The target is a VOC domain-containing protein.

Target sequence: MPELQRFHLAMPVHDLAAARAFYGELLGCPEGRSADHWVDFDLFGHQFVAHLDTNHPGPAGLTNEVDGDAVPVPHFGVLLTPDAWAELAERLTAAGTSFVIEPHTRFVGEVGEQSTMFLHDPSGNALEFKAFADDAQVFAH

Starting minibinder: GDDDDARERRIQRRLRRIAKKVGRTSYFLHIHVKRIGDIKRGIKSRRGRRLWRTLRRLIRRFKKLQRKAKKPSRHAFIARFAIRRLKKYLAAL

Here is the predicted structure of the unmutated complex.
Amino acid sequence: MPELQRFHLAMPVHDLAAARAFYGELLGCPEGRSADHWVDFDLFGHQFVAHLDTNHPGPAGLTNEVDGDAVPVPHFGVLLTPDAWAELAERLTAAGTSFVIEPHTRFVGEVGEQSTMFLHDPSGNALEFKAFADDAQVFAH
Amino acid sequence: GDDDDARERRIQRRLRRIAKKVGRTSYFLHIHVKRIGDIKRGIKSRRGRRLWRTLRRLIRRFKKLQRKAKKPSRHAFIARFAIRRLKKYLAAL
Repeated sequence: MPELQRFHLAMPVHDLAAARAFYGELLGCPEGRSADHWVDFDLFGHQFVAHLDTNHPGPAGLTNEVDGDAVPVPHFGVLLTPDAWAELAERLTAAGTSFVIEPHTRFVGEVGEQSTMFLHDPSGNALEFKAFADDAQVFAH
Repeated sequence: GDDDDARERRIQRRLRRIAKKVGRTSYFLHIHVKRIGDIKRGIKSRRGRRLWRTLRRLIRRFKKLQRKAKKPSRHAFIARFAIRRLKKYLAAL
């Protein structure tokens, strides 16, 4: 059976040092290549490029609400295994992360049980990390 | 009715708070064991034993309170992951 193809994404950031602190240190994503205006990260097996936008307004001071109903759009992220998701949620919580939507599980005990969390990177890009209790449910009806 | 709903919201807030303590304690135990580089030595150390006992106590408190709730906690994944970690460490002893 063919292996899953890697996803590629580039997003604007206001500062590469801030992106390195967030993606590299906090999320634990190893760097790949880099240049003056971009850095590659291994985002859980997918290629993510933090691309410096020197005109970026920098949405510093974003306020996050716990258990809010609003899902930020657009957002990007990775469907993680339950253990990888839980480990990341632990690390982010221990670091004092201000979540947009804090780590939680929906449909607990049900076939479609899924865990999710939303946060912003330092430039205001919205990320979601999600896990299904059963990976077969990713595309279920 | 409304009194039952208010009680449930209080229980769910308490479950959330205990779950956060479970998560922090579980993570600190994990980092402690990783830093030492050996599960047995990590768990048998003074800090490791303290974190282990604290984590088990917090998990028991979470489970006890969960039995009083009408709905499963949205944060139960934290306790389940912590239990899996403890079982993994026990198997290595």

All structures and changes in binding described here are computational predictions, and none has been confirmed by measurement.

The first candidate combines R16K, R74Q and F81G in the binder and ranks far worse than the starting design, which remains the baseline. Originally, R16 forms a salt bridge with target E102, R74 hydrogen-bonds to target H104, and F81 covers target D83, A86, E87 and E90. Glycine removes that ring and tends to weaken helices, but with no reliable binding pose, the loss cannot be assigned to one change.

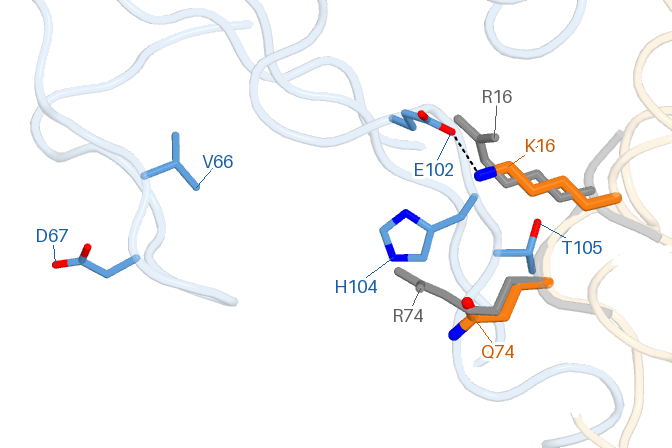
R74Q and R16K near target E102, H104 and T105, with old side chains gray, new ones orange and target residues blue. Here and below, any dashes link polar atoms that lie close in one sampled model; the discussion ignores those that don't recur across predictions.

G23A, H75G and F81R together come out far behind in the prediction. Binder G23 only grazes target E90, while H75 hydrogen-bonds to target E102. Arginine at 81 might seem suited to its acidic surroundings, but it replaces a flat packing surface with a flexible chain, and the model cannot place this candidate with confidence.

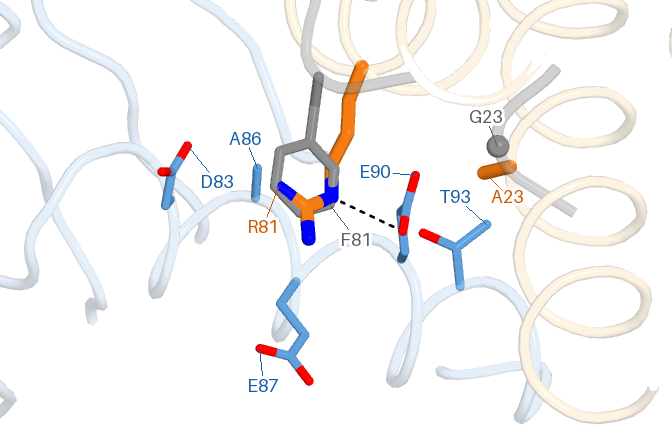
F81R and G23A beside target D83, A86, E87 and E90.

With Y27F, R80Q and F81W, the binder is far less likely to bind, by the model. The changes remove the hydroxyl from a ring lying against target E90, R91 and A94, neutralize the partner of target E113, and enlarge the ring at 81. Keeping both rings aromatic is not enough to preserve a dependable pose in this combination.

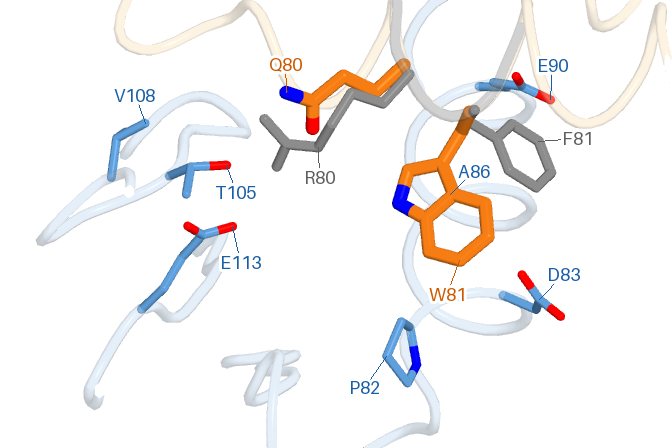
F81W and R80Q with target D83, A86, E90 and E113.

R74Y alone underperforms badly in silico. The binder's loop arginine packs against and hydrogen-bonds to target H104, while its backbone pairs with that of target T105. No convincing pose remains with tyrosine, whose broad, rigid ring may be hard to accommodate where the backbones meet.

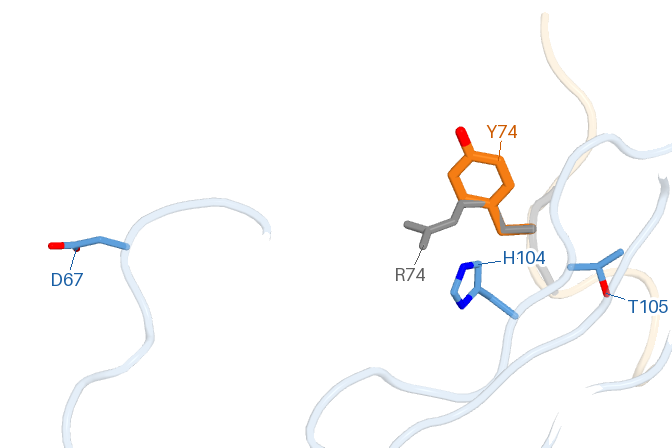
R74Y next to target H104 and T105.

R84K ranks better and becomes the baseline. Arginine at this position in the binder's fourth helix forms a salt bridge with target D83. Lysine keeps the bridge and also packs against the aspartate, suggesting that the slimmer side chain fits more closely while supplying the same charge.

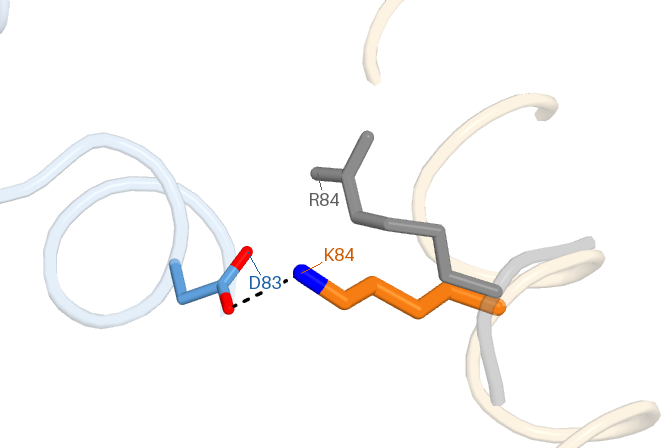
R84K beside target D83.

K20E is expected to reduce affinity and is set aside. In the binder's first helix, K20 forms a salt bridge with target E102. Glutamate puts a negative charge close to that same carboxylate, so the likely cause is an attraction turned into a repulsion.

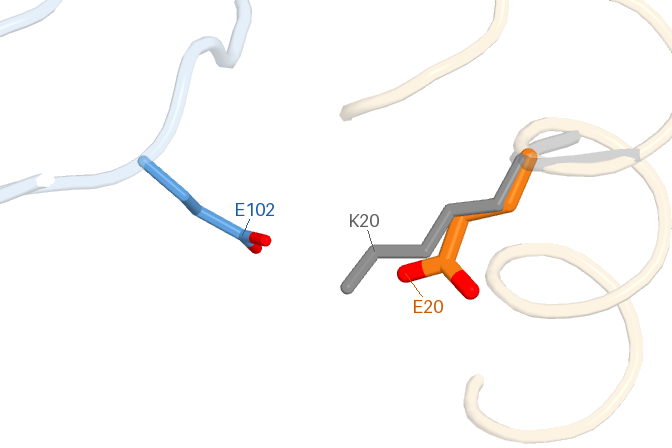
K20E beside target E102.

The candidate carrying A6E, A79V and F81H comes out behind. Binder positions 6 and 79 make no lasting contact with the target before or after. H81 still packs on target A86 and E87 and adds a hydrogen bond to E87, but it loses the packing on E90, and binder K84 no longer packs on target D83. The new polar contact may not repay the lost coverage, although the other changes could contribute.

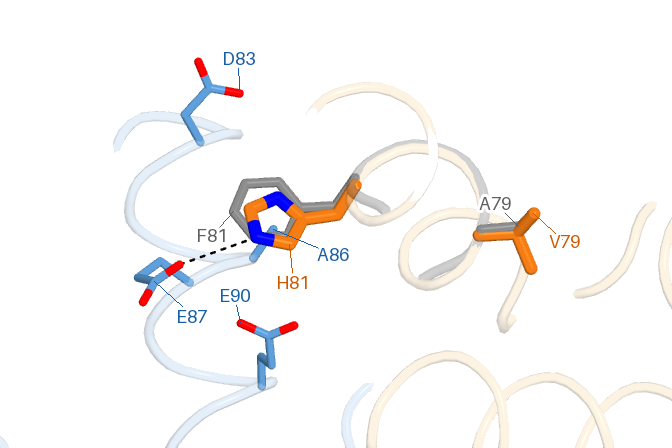
F81H and A79V with target D83, A86, E87 and E90.

R74D, H75P and R85N rank far worse as a set, leaving the binding pose unresolved. They alter the binder's hydrogen-bond partners for target H104 and E102 and remove the charge that pairs with target E90. Proline also restricts the loop beside its backbone link to target T105. These effects cannot be separated here.

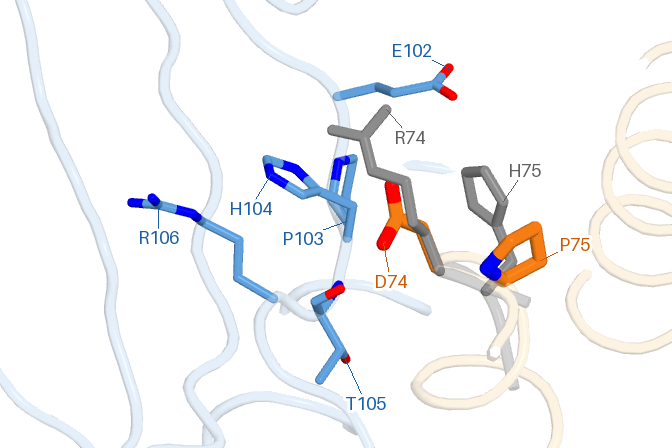
R74D and H75P, laid onto the earlier design's pose, near target E102, H104 and T105.

By the model, Y27D makes the binder far less likely to bind. The tyrosine lies across target E90, R91 and A94 and makes a backbone hydrogen bond with E90. Aspartate is too short to cover that stretch of helix and brings negative charge toward E90, either of which could explain why no credible pose is found.

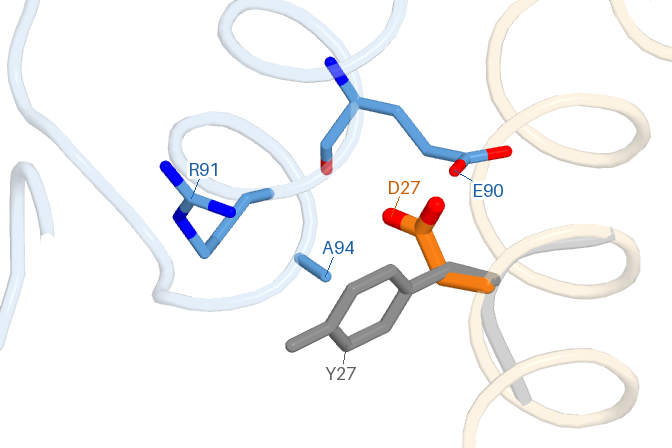
Y27D, laid onto the earlier design's pose, against target E90, R91 and A94.

Combining S26R, H75M and F81N is expected to reduce affinity sharply. Binder S26 and H75 hydrogen-bond to target E90 and E102, respectively. Arginine is much bulkier than serine, methionine cannot donate histidine's hydrogen bond, and asparagine offers little of F81's packing surface. The placement becomes too uncertain to show which matters most.

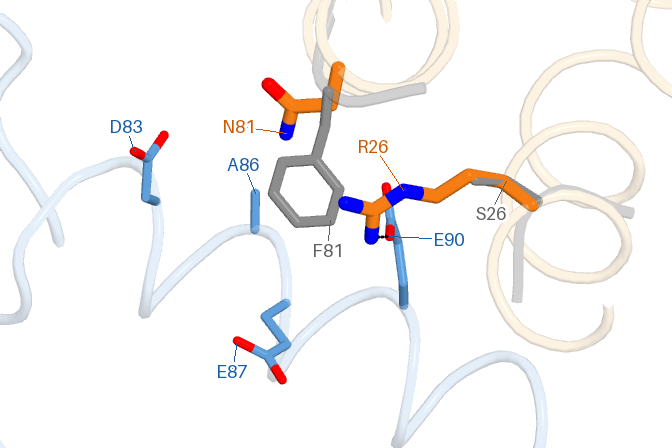
F81N and S26R with target A86, E87 and E90.

A candidate with R16Y, Y27A and R80M falls far behind in the prediction. It gives up the positive charges that pair with target E102 and E113 and cuts the ring at binder position 27 down to a methyl group. Losing both charge pairing and packing plausibly accounts for the lack of a settled pose.

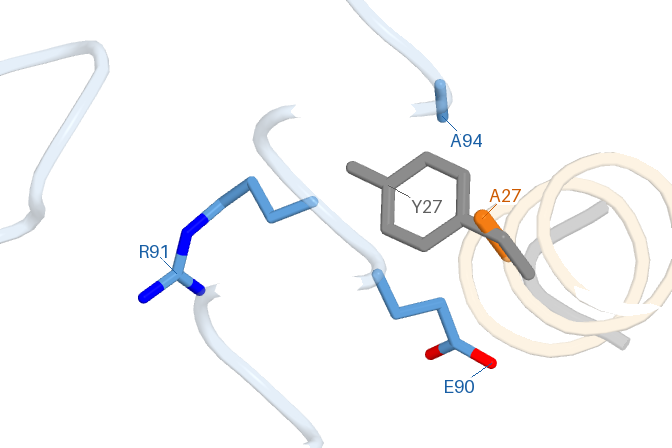
Y27A beside target E90, R91 and A94.

R74S ranks about level with the baseline and is not adopted. Serine loses arginine's packing and hydrogen bond with target H104 but keeps the backbone hydrogen bond to target T105. The arginine side chain therefore appears dispensable, and the earlier result with tyrosine more likely reflects an awkward ring than a missing charge.

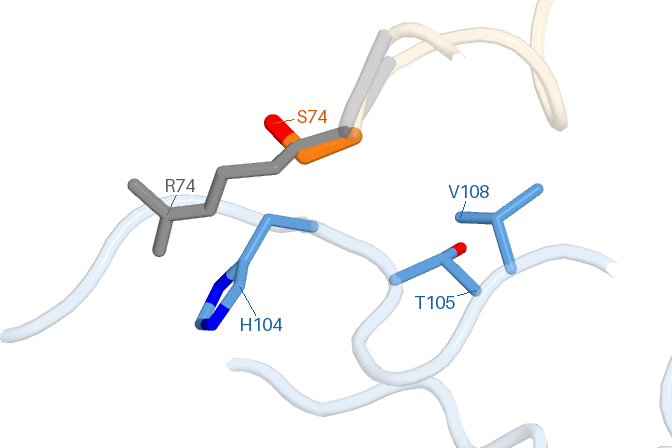
R74S near target H104, T105 and V108.

Together, Y27F, R74L and F77N underperform in silico. Binder F27 keeps its packing but not the backbone hydrogen bond with target E90, and L74 retains only the backbone link to target T105. Where F77 lay against target W85, P103 and H104, N77 touches W85 and T105 and hydrogen-bonds to target S115. Binder H75 also loses its bond to target E102.

New packing appears elsewhere, from binder R24 and F28 onto target A94 and from binder A76 onto target V108, without making up the difference. Putting a small amide in a site lined by rings is a plausible cost, though it is not tested alone.

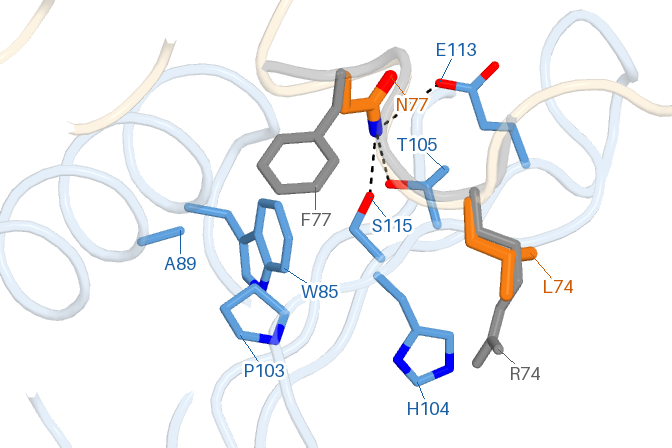
F77N and R74L among target W85, P103, H104, T105 and S115.

The single change R85Y ranks far worse, and the model finds no pose it can trust. Binder R85 forms a salt bridge with target E90, which a neutral tyrosine cannot reproduce. The size of the drop suggests that this charge pair helps position the binder, though the ring may also fit poorly.

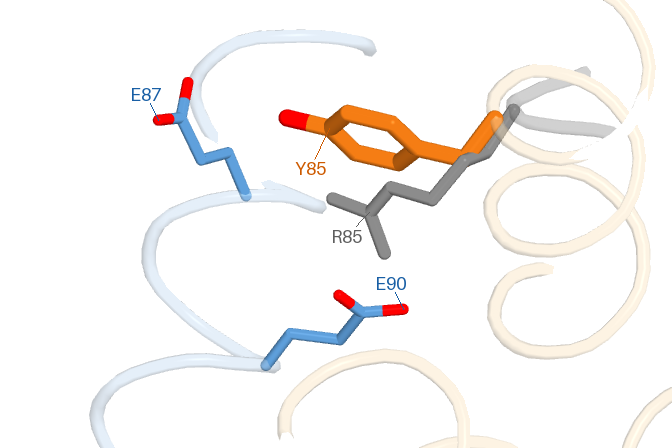
R85Y near target E87 and E90.

R16N, F77N and F81R leave the binder much less likely to bind in the prediction. The candidate gives up a salt bridge to target E102 along with the phenylalanines that rest on target W85 and A86. Its pose is indeterminate, consistent with polar side chains being poor substitutes for those rings.

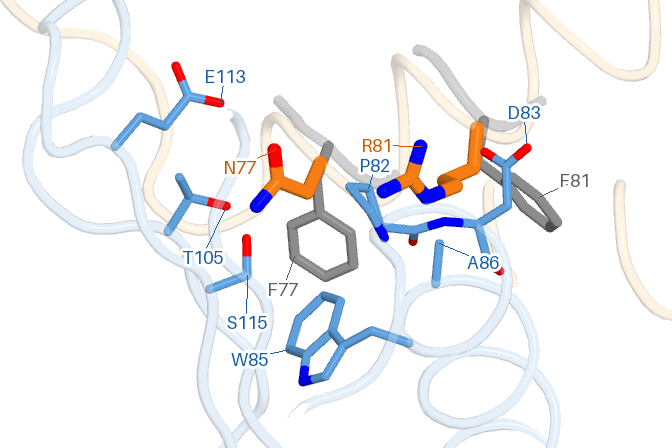
F81R and F77N, laid onto the earlier design's pose, with target D83, W85, A86 and T105.

S26D comes out far behind, with no well-defined complex. The binder's serine hydrogen-bonds to target E90, whereas aspartate is normally unable to donate such a bond and carries the same charge as E90. As with Y27D, an acid facing this glutamate appears unwelcome.

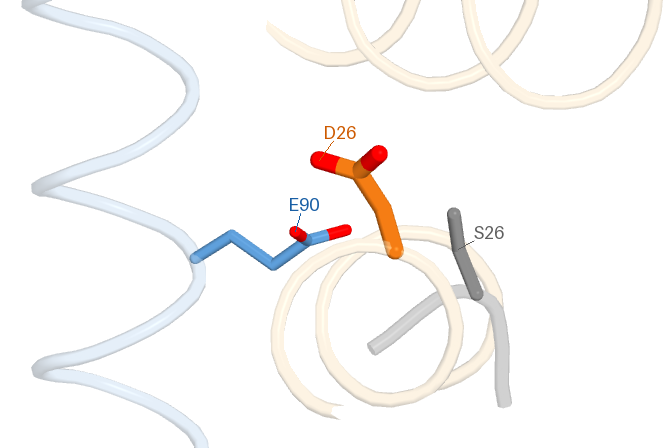
S26D, laid onto the earlier design's pose, beside target E90.

K84M is expected to reduce affinity, so lysine stays. Methionine still packs against target D83 but cannot form the salt bridge. Read alongside R84K, this suggests that the position benefits from close packing and positive charge together.

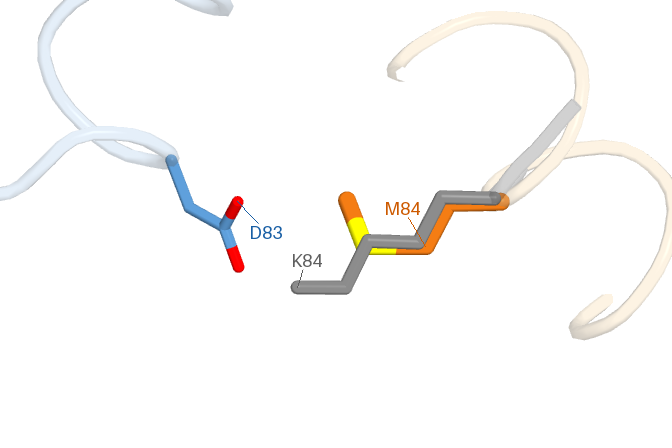
K84M beside target D83.

I39V, I78F and K87R together outperform the baseline by a wide margin in silico, and all are carried forward. Binder positions 39 and 87 have no persistent target contact before or after. I78 has none either, but F78 reaches target E90 and T93. Binder K20 also gains packing on T93, and R24 on T93 and A94, while H75 loses its bond to target E102 and F77 its packing on target H104.

The larger ring probably fills unused space against the target helix. It is the most direct explanation, but the accompanying changes could act through the binder's fold, and no candidate separates them.

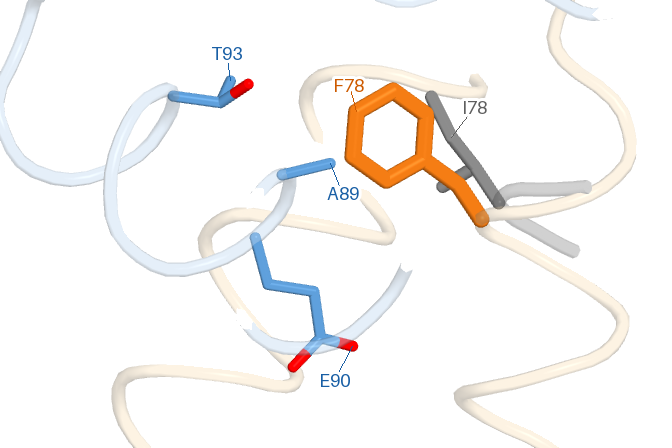
I78F with target A89, E90 and T93.

On this new baseline, R74D makes little difference to the ranking and is not kept. Aspartate loses the hydrogen bond to target H104 but retains the packing there and the backbone bond to target T105. Binder H75 gains packing on target E102 and H104, and F77 on H104, while R16 loses its salt bridge to E102 and K20 its packing on target T93. These shifts may offset one another, and position 74 again appears not to need a positive charge.

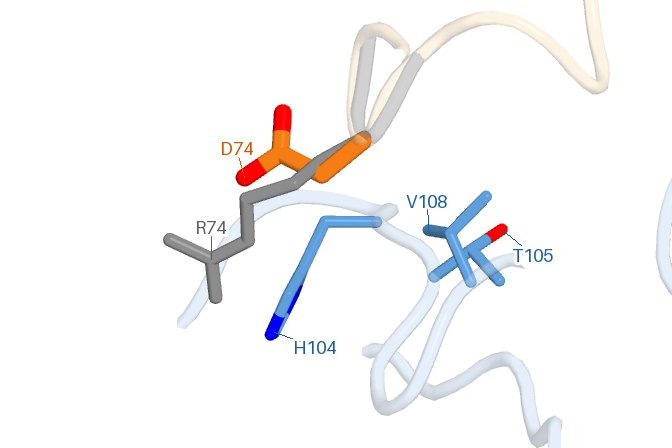
R74D near target H104, T105 and V108.

The best design overall carries I39V, I78F, R84K and K87R. It ranks far better than the start, and its interface is predicted with confidence.

Final sequence: GDDDDARERRIQRRLRRIAKKVGRTSYFLHIHVKRIGDVKRGIKSRRGRRLWRTLRRLIRRFKKLQRKAKKPSRHAFFARFAIKRLRKYLAAL

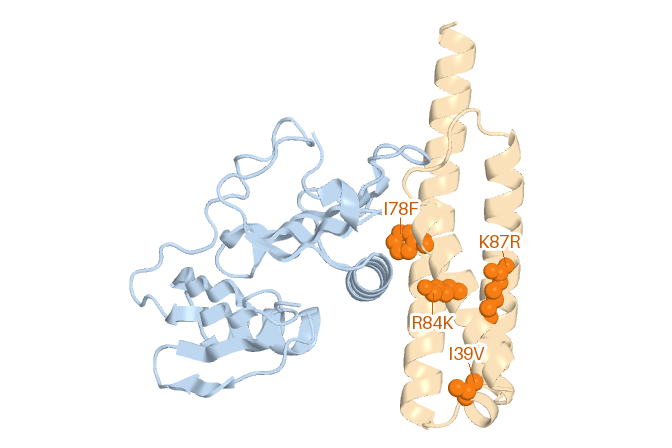
The final complex, with the target pale blue, the binder pale orange and side chains that differ from the start as orange spheres.

The predictions favor a binder that covers the target helix from D83 to A94 with aromatic side chains: Y27 on E90, R91 and A94, F77 on W85, A89 and nearby P103, F78 on E90 and T93, and F81 on D83, A86, E87 and E90. Support for the phenylalanines comes only from combined changes. Around these rings, positive binder residues meet the target's acids, with K20 at E102, K84 at D83 and R85 at E90 each supported by a single change. R16 and R80 add bridges to target E102 and E113, though neither is tested alone.

Target E90 is central, and the model also prefers a small hydrogen-bond donor facing it at binder position 26. At binder position 74, the backbone pairing with target T105 seems to matter more than charge, with arginine, serine and aspartate all tolerated. The predictions argue against tyrosine at 74, acids at 20, 26 or 27, neutral replacements at 84 or 85, and trading the interface rings for small or polar side chains.